# Designing an antibody Fv against an M67 family metallopeptidase

Target, from Pseudonocardia alni: MIAHGGGHPNTVALPTRMLILMRRLASVRAPREACGVIFGDGHRRQFERLAELTNVASSDRTFSFDPEEQLQLWHEEARRGRIPLALWHSHPRSPPVPSATDELCMSMHPSLVHLILHDRQIRAYRWKGRRVISQDLVLLPGSIRVD

Starting heavy and light chains: VH: DVQLQESGPSLVKPSQTLSLTCSVTGDSITFSSWSWIRKFPGNRLEYMGYVNVDGDTEYNPSLKSRISITRDTSKNQYYLDLNSVTTEDTATYYCANRILDYWGQGTLVTVSA VL: DIVLTQSPATLSVTPGNSVSLSCRASQSVDNYLHWYQQKSHESPRLLIKAASTLESGIPSRFSGSGSGTDFTLSINSVETEDFGMYFCQQGNTDIATFGGGTKLEIK

Folding the sequences together gives this model.
């Protein structure tokens, strides 16, 4: 009889400082997609560190990580006791809604939250069963108030 | 598990509108993307279009003046309407998820006078 | 538009032998190339996604390789249930396209 999360599925808690950093990175990389990973504590699934990775995709409408850079980053974060919790990328010209390639990526990483940023909007997604689902997202205030 | 089932007429006359329903069971269609695909006689597959997580659509340019994809989240169904059909629209029609890793059983629609 | 050309159109094989099926794209699709099997009176069944990733529940005798424009589906030691149509599909664009198919039939 205990409701899981009051009938609300997974809610993604995103530090506002990470959203602001993602916006800056997206602006710098436009018209190409900015992309990267958020790492954190696997037990509580708290977002602790945002990283950008080089986008090596052949198109302005997709992203792909540099494999060597990705391997090095995973190893460095593992030494600090962190795991990947989310992938993030920007859509410079389209709404923050998954493309076909984004949904494929989500299907291949079902344990990760997927964040898509467009302009000032950010949306969260997760692969469940045989489909992408949109996730509720809440912003955590924090040290972001200080410039 | 999610189950997809196509339903609608098996015979449609030329110039009429072909209307099909995809009923989704086992989970909600809300906040997800869904596709329609057809297979012609002779084994040619054609992706027709999709409805995205927000209910917006994208259509194959070859069909864009004739096709409409809609959904009813309260019935957990999404729909295909194809206007002004001809015999060349005779095909087996499938619903599927957006990345096409899960398909309905398909329904054959014949267009003939 | 991205055109996918599959070859051969028909491939006859004795069960127990191995085969390779080809799909060539008219322009790069990176690794967004997927392989399907369709038997008579059934819906398409995803075998390989993203060029080389085996879908859950698909036998390990199936494998995929390639990137960019040239892709291969391999079936090691064909079994009698493997006969049917095989399609490639690109997902690099919002409107997908399919190859014309390869019919795998008993020799």
């Amino acid at each position: 009889m205990i409701a899981h999360g009051g009938g609300h599925p997974n809610t993604v808690a995103l530090p506002t400082r990470m959203l602001i950093l993602m916006r800056r990175l997206a602006s710098v990389r436009a018209p190409r997609e900015a992309c990267g990973v958020i790492f954190g504590d696997g037990h509580r699934r708290q977002f602790e560190r945002l990283a950008e990775l080089t986008n090596v995709a052949s198109s302005d409408r997709t992203f792909s990580f540099d494999p060597e850079e990705q391997l090095q980053l995973w190893h460095e974060e593992a030494r600090r006791g962190r795991i990947p919790l989310a992938l993030w990328h920007s859509h410079p010209r389209s709404p923050p809604v998954p493309s076909a390639t984004d949904e494929l990526c989500m299907s291949m990483h079902p344990s990760l939250v997927h964040l898509i940023l467009h302009d000032r909007q950010i949306r969260a997604y997760r692969w469940k069963g045989r489909r992408v689902i949109s996730q509720d997202l809440v912003l955590l205030p924090g040290s972001i108030r200080v410039d | 598990d999610v189950q997809l089932q196509e339903s609608g007429p098996s015979l449609v006359k030329p110039s009429q509108t072909l209307s099909l329903t995809c009923s989704v069971t086992g989970d909600s269609i809300t906040f997800s993307s869904w596709s329609w695909i057809r297979k012609f006689p002779g084994n040619r597959l054609e992706y027709m279009g999709y409805v995205n997580v927000d209910g917006d659509t994208e259509y194959n340019p070859s069909l864009k003046s004739r096709i409409s994809i809609t959904r009813d989240t309260s019935k957990n169904q999404y729909y295909l309407d194809l206007n002004s059909v001809t015999t060349e629209d005779t095909a087996t029609y499938y619903c599927a998820n957006r990345i096409l890793d899960y398909w309905g059983q398909g329904t054959l629609v014949t267009v003939s006078a | 538009d991205i055109v996918l050309t599959q070859s051969p159109a028909t491939l006859s094989v004795t069960p127990g032998n191995s085969v390779s099926l080809s799909c060539r794209a008219s322009q790069s699709v990176d690794n967004y190339l997927h392989w399907y099997q369709q038997k008579s009176h059934e819906s398409p069944r995803l075998l390989i996604k993203a060029a080389s990733t085996l879908e859950s529940g698909i036998p390990s005798r199936f494998s995929g390789s390639g990137s960019g424009t040239d892709f291969t589906l391999s079936i090691n030691s064909v079994e009698t249930e493997d006969f049917g149509m095989y399609f490639c599909q690109q997902g690099n664009t919002d409107i997908a396209t399919f190859g014309g198919g390869t019919k795998l039939e008993i020799k």

The target site included a helical stretch (A100 to M108), strands bearing R123, Y125, W127 and R131 to S134, and loop residues such as S58, V97 and R130. Numbering is sequential along each chain, not by an antibody scheme. All structures and effects on binding here are computed estimates, and none was measured.

## 1. Heavy N52F

Heavy N52F, in CDR-H2, gave a far poorer predicted binder than the starting design. The asparagine had rested against target V97, and with phenylalanine the complex could not be modelled reliably. The ring may have been too bulky.

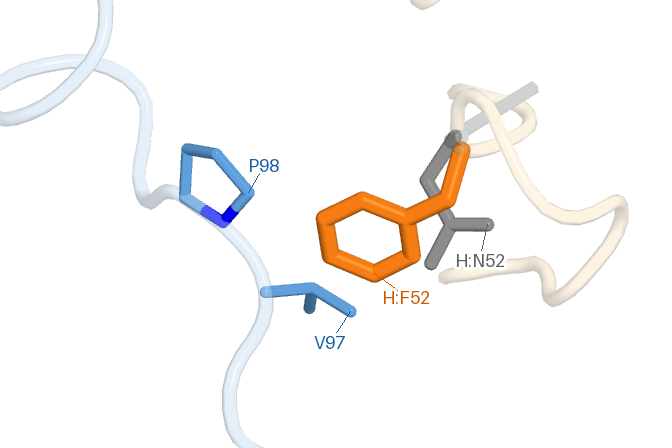
Heavy N52F near target V97 and P98, with the old side chain gray, the new one orange and target residues blue. Each close-up shows one of several predicted models, with close polar atoms joined by dashes; the text counts only contacts that most of the models share.

## 2. Heavy D54Q

Heavy D54Q was computed to be strongly unfavorable. The CDR-H2 aspartate had formed a salt bridge with target R123, which neutral glutamine cannot do. No dependable binding mode emerged, suggesting that the charge pair mattered.

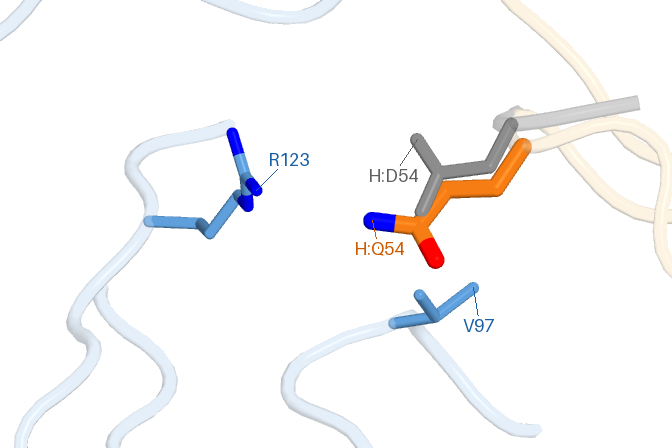
Heavy D54Q beside target V97 and R123.

## 3. Heavy S32G and I99L

Together, heavy S32G and I99L made a better predicted binder and became the best design so far. In CDR-H1, serine had hydrogen-bonded to target R131 and the V132 backbone, whereas glycine only grazed them. In CDR-H3, leucine kept isoleucine's packing on target E103, L104 and W127.

Nearby, heavy V53 traded target V97 for V132, heavy F31 reached target I133, and heavy R98 reached target S99. The loops may have settled more favorably, but this variant alone could not separate the two mutations.

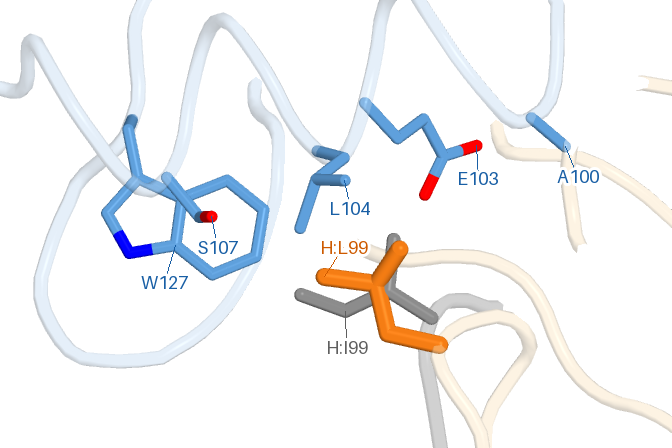
Heavy I99L among target A100, E103, L104, S107 and W127.

## 4. Light Y32Q

Light Y32Q yielded a poorer predicted binder. The CDR-L1 tyrosine had covered target T101 and L104, while glutamine reached only T101. Light D94 also lost its hydrogen bond to the target A100 backbone. An aromatic ring probably suited the exposed leucine better than an amide did.

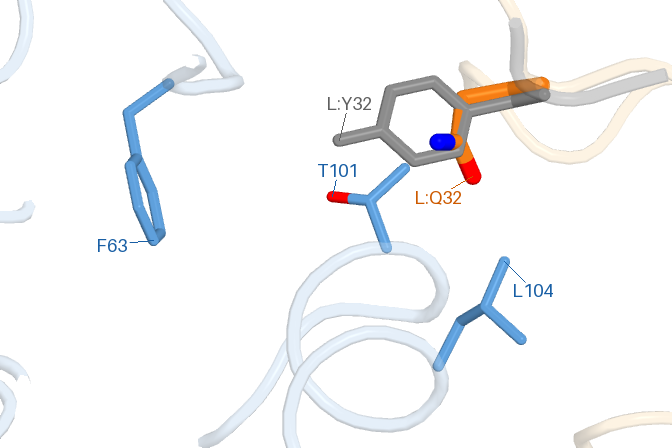
Light Y32Q with target F63, T101 and L104.

## 5. Heavy F31W

Predicted binding was essentially unchanged by heavy F31W, which was not kept. Tryptophan lay against target R131 and I133 as phenylalanine had, so this CDR-H1 position apparently had room for a larger ring but little use for it.

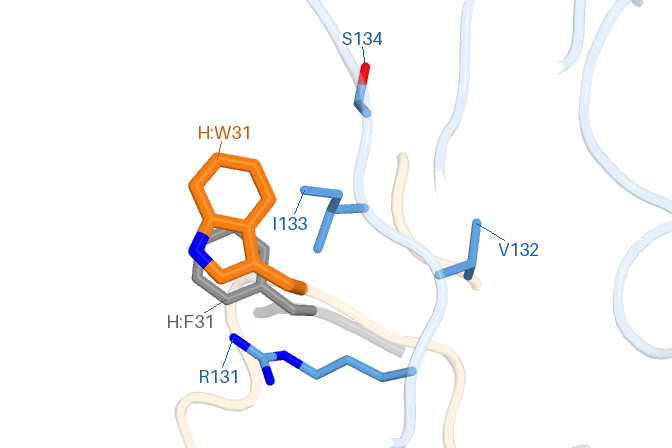
Heavy F31W along target R131 to S134.

## 6. Heavy D27I and light S28P

Combining heavy D27I with light S28P was computed to be highly unfavorable. The CDR-H1 aspartate had paired with target R131, while the CDR-L1 serine had only brushed target S58. The variant could not be placed with confidence. Losing the salt bridge was a plausible cause, though proline might also have distorted its loop.

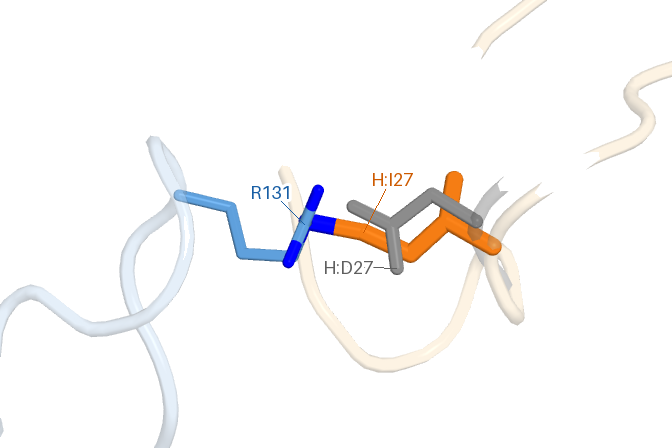
Heavy D27I next to target R131.

## 7. Heavy S33N and R98Y

With heavy S33N and R98Y, the Fv was a much poorer predicted binder. Both original residues had engaged target E103, the CDR-H1 serine by a hydrogen bond and the CDR-H3 arginine by a salt bridge. Disturbing this polar cluster may explain why no credible complex was found.

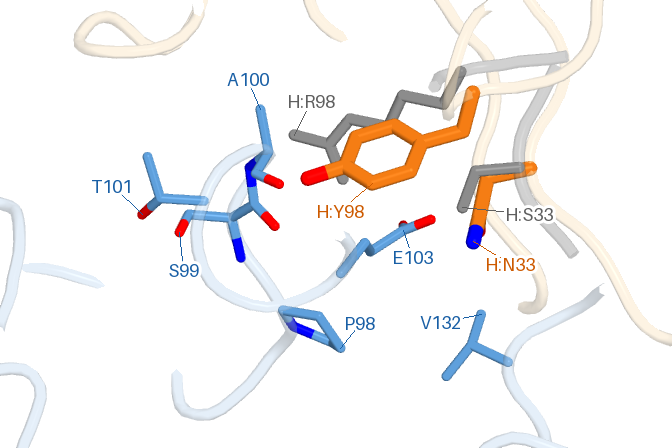
Heavy R98Y and S33N laid onto the earlier design's pose, near target P98 to T101, E103 and V132.

## 8. Heavy G32T

Heavy G32T proved very unfavorable in the computation. Glycine had made only glancing contact with target R131 and V132, and threonine left the binding mode uncertain. Its branched side chain may have hindered the loop shape that glycine allowed.

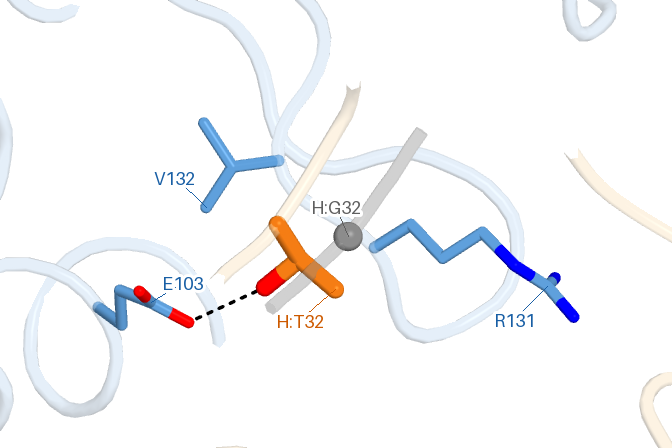
Heavy G32T with target E103, R131 and V132.

## 9. Heavy F31W and G32L

Heavy F31W paired with G32L produced a poorer predicted binder. Tryptophan kept the packing on target R131 and I133 and added a backbone hydrogen bond to V132, while leucine reached target W127. However, heavy R98 lost its salt bridge to target E103, heavy V53 left target V132, and light D94 released target A100. Since F31W alone was neutral, leucine was the likelier cause.

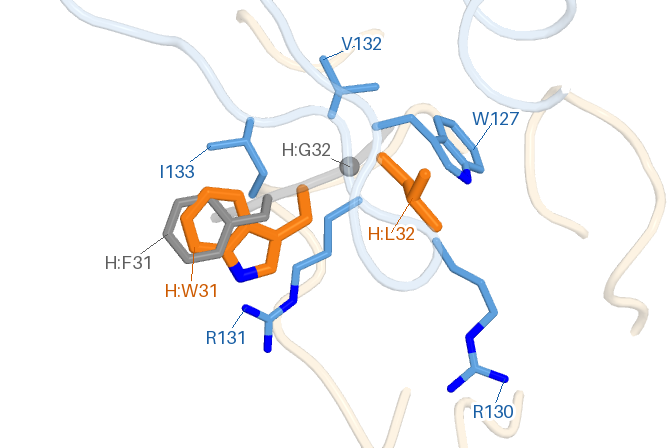
Heavy F31W and G32L beside target W127 and R130 to I133.

## 10. Heavy R98Y

On its own, heavy R98Y gave a far poorer predicted binder. Arginine had bridged to target E103, hydrogen-bonded to the P98 backbone and lain against S99 and A100. Tyrosine lacks that charge and flexibility, and its complex was unresolved. This mutation could account for variant 7, leaving the effect of S33N unknown.

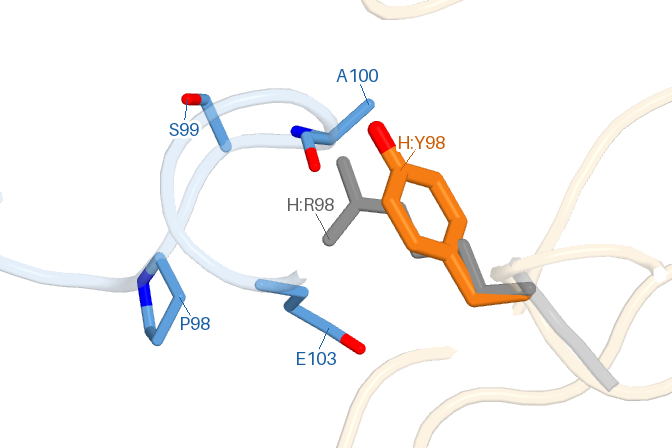
Heavy R98Y laid onto the earlier design's pose, by target P98, S99, A100 and E103.

## 11. Heavy F31D

Heavy F31D was computed to be favorable and joined the best design so far. Phenylalanine had touched target R131 and I133, while aspartate retained only I133. The contacts did not explain the gain. A negative charge might suit this arginine-rich region, although the aspartate formed no salt bridge.

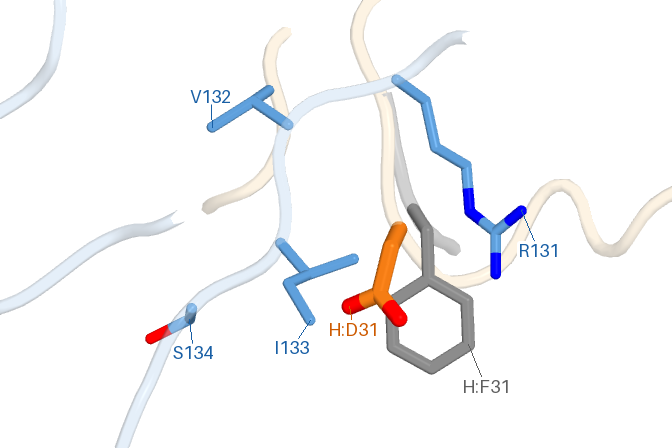
Heavy F31D along target R131 to S134.

## 12. Heavy N52F

Repeated on the updated design, heavy N52F again made a much poorer predicted binder. Asparagine now scarcely met target V97, yet phenylalanine still left no trustworthy model of the complex. This pointed to crowding or altered loop shape more than to a lost contact.

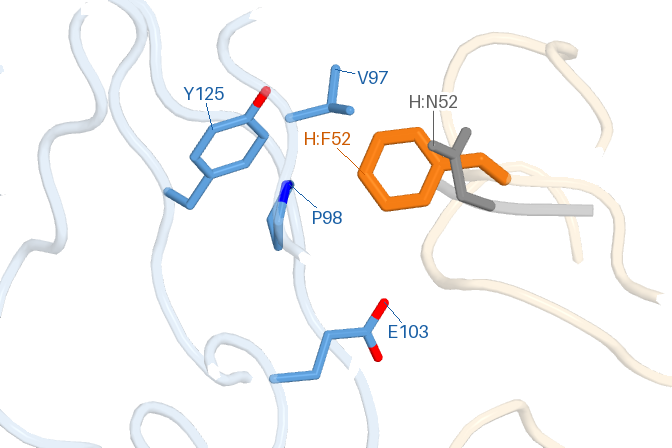
Heavy N52F amid target V97, P98, E103 and Y125.

## 13. Heavy G32S

Restoring serine through heavy G32S was computed to be strongly unfavorable. Like glycine, it only skimmed target R131 and V132, without regaining its original hydrogen bonds. Light Y32 gained a bond to the target F63 backbone, but heavy V53 left target Y125 and V132, and heavy D54 lost a hydrogen bond to Y125. Glycine thus seemed to help by letting neighboring CDR-H2 settle onto the strands.

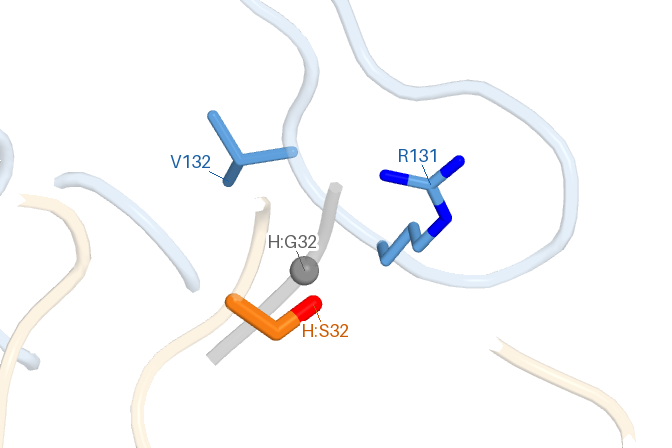
Heavy G32S facing target R131 and V132.

## 14. Light G91H and D94Y

The CDR-L3 mutations light G91H and D94Y resulted in a far poorer predicted binder. Histidine pressed on target A100, which glycine had hardly contacted. Tyrosine gave up aspartate's packing on target S99 and its hydrogen bond to the A100 backbone, and light K49 came off target M108. Added bulk or the lost bond could have been responsible.

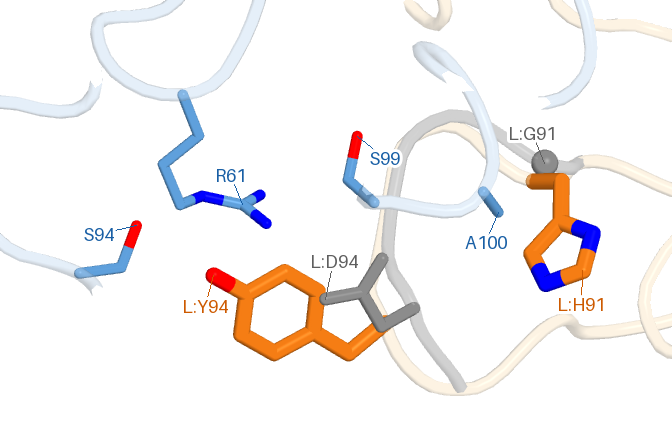
Light D94Y and G91H near target R61, S94, S99 and A100.

## 15. Heavy V53L

A better predicted binder came from heavy V53L, which was carried forward. Leucine kept valine's packing on target Y125 and V132 and exchanged I133 for S134, though heavy D54 lost its hydrogen bond to Y125. The longer side chain may have fitted this largely hydrophobic patch more closely.

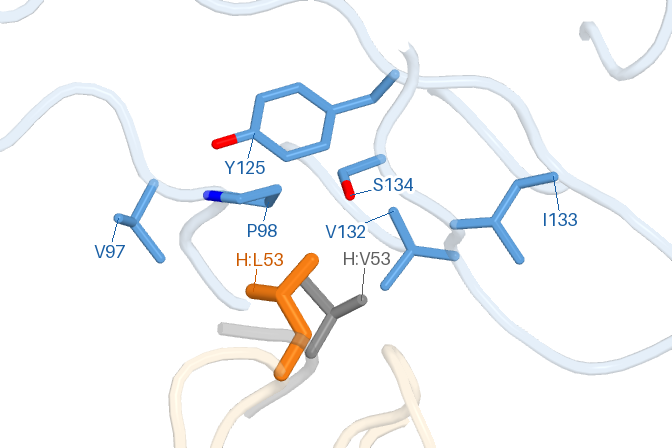
Heavy V53L with target V97, P98, Y125 and V132 to S134.

## 16. Heavy Y102D

Heavy Y102D made little difference to predicted binding and was not adopted. The CDR-H3 tyrosine had lain against target R130, whereas aspartate formed salt bridges with R130 and R131. Meanwhile, heavy D27 stopped packing on target R131 and heavy L53 on target V132. Such losses, or the cost of stripping water from the charges, may have offset the gain.

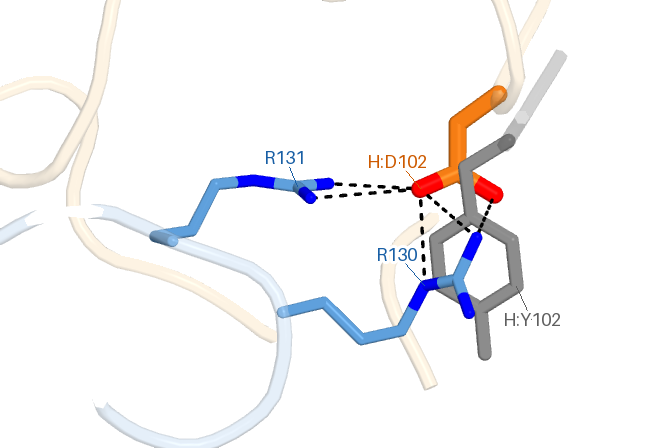
Heavy Y102D beside target R130 and R131.

## The best design

Variant 15 was the best overall and a far better predicted binder than the start, with a confidently modelled interface. It carried heavy F31D, S32G, V53L and I99L, and an unchanged light chain.

Final sequences: VH: DVQLQESGPSLVKPSQTLSLTCSVTGDSITDGSWSWIRKFPGNRLEYMGYVNLDGDTEYNPSLKSRISITRDTSKNQYYLDLNSVTTEDTATYYCANRLLDYWGQGTLVTVSA VL: DIVLTQSPATLSVTPGNSVSLSCRASQSVDNYLHWYQQKSHESPRLLIKAASTLESGIPSRFSGSGSGTDFTLSINSVETEDFGMYFCQQGNTDIATFGGGTKLEIK

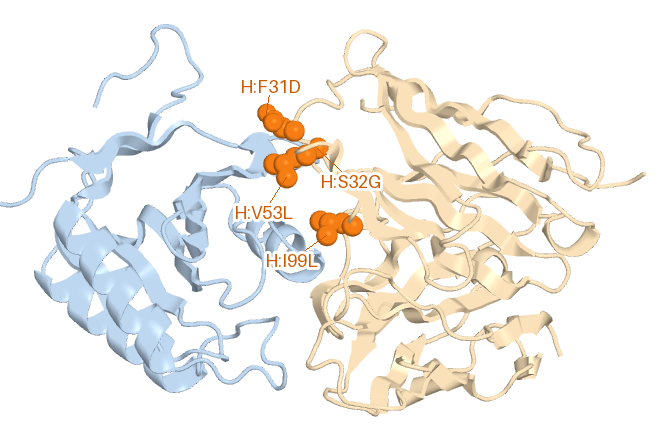
The final complex, with the target pale blue, the binder pale orange and side chains that differ from the start as orange spheres.

## What this target wants

The predictions favored aspartate at heavy 54 opposite target R123, and arginine at heavy 98 by target E103 and A100. Hydrophobic packing came from leucine at heavy 53 on target Y125 and V132, leucine at heavy 99 on target L104 and W127, and tyrosine at light 32 on target T101 and L104. In CDR-H1, they preferred aspartate over aromatic rings at heavy 31, and glycine over every alternative tried at heavy 32.

Heavy D27, heavy S33 and light D94 supplied polar contacts to target R131, E103 and A100, respectively. They looked worth keeping, although each was changed only alongside another mutation.

The predictions argued against phenylalanine at heavy 52, removing the charge at heavy 54 or 98, and enlarging light 91 and 94 together. Extra salt bridges from heavy 102 brought no computed advantage.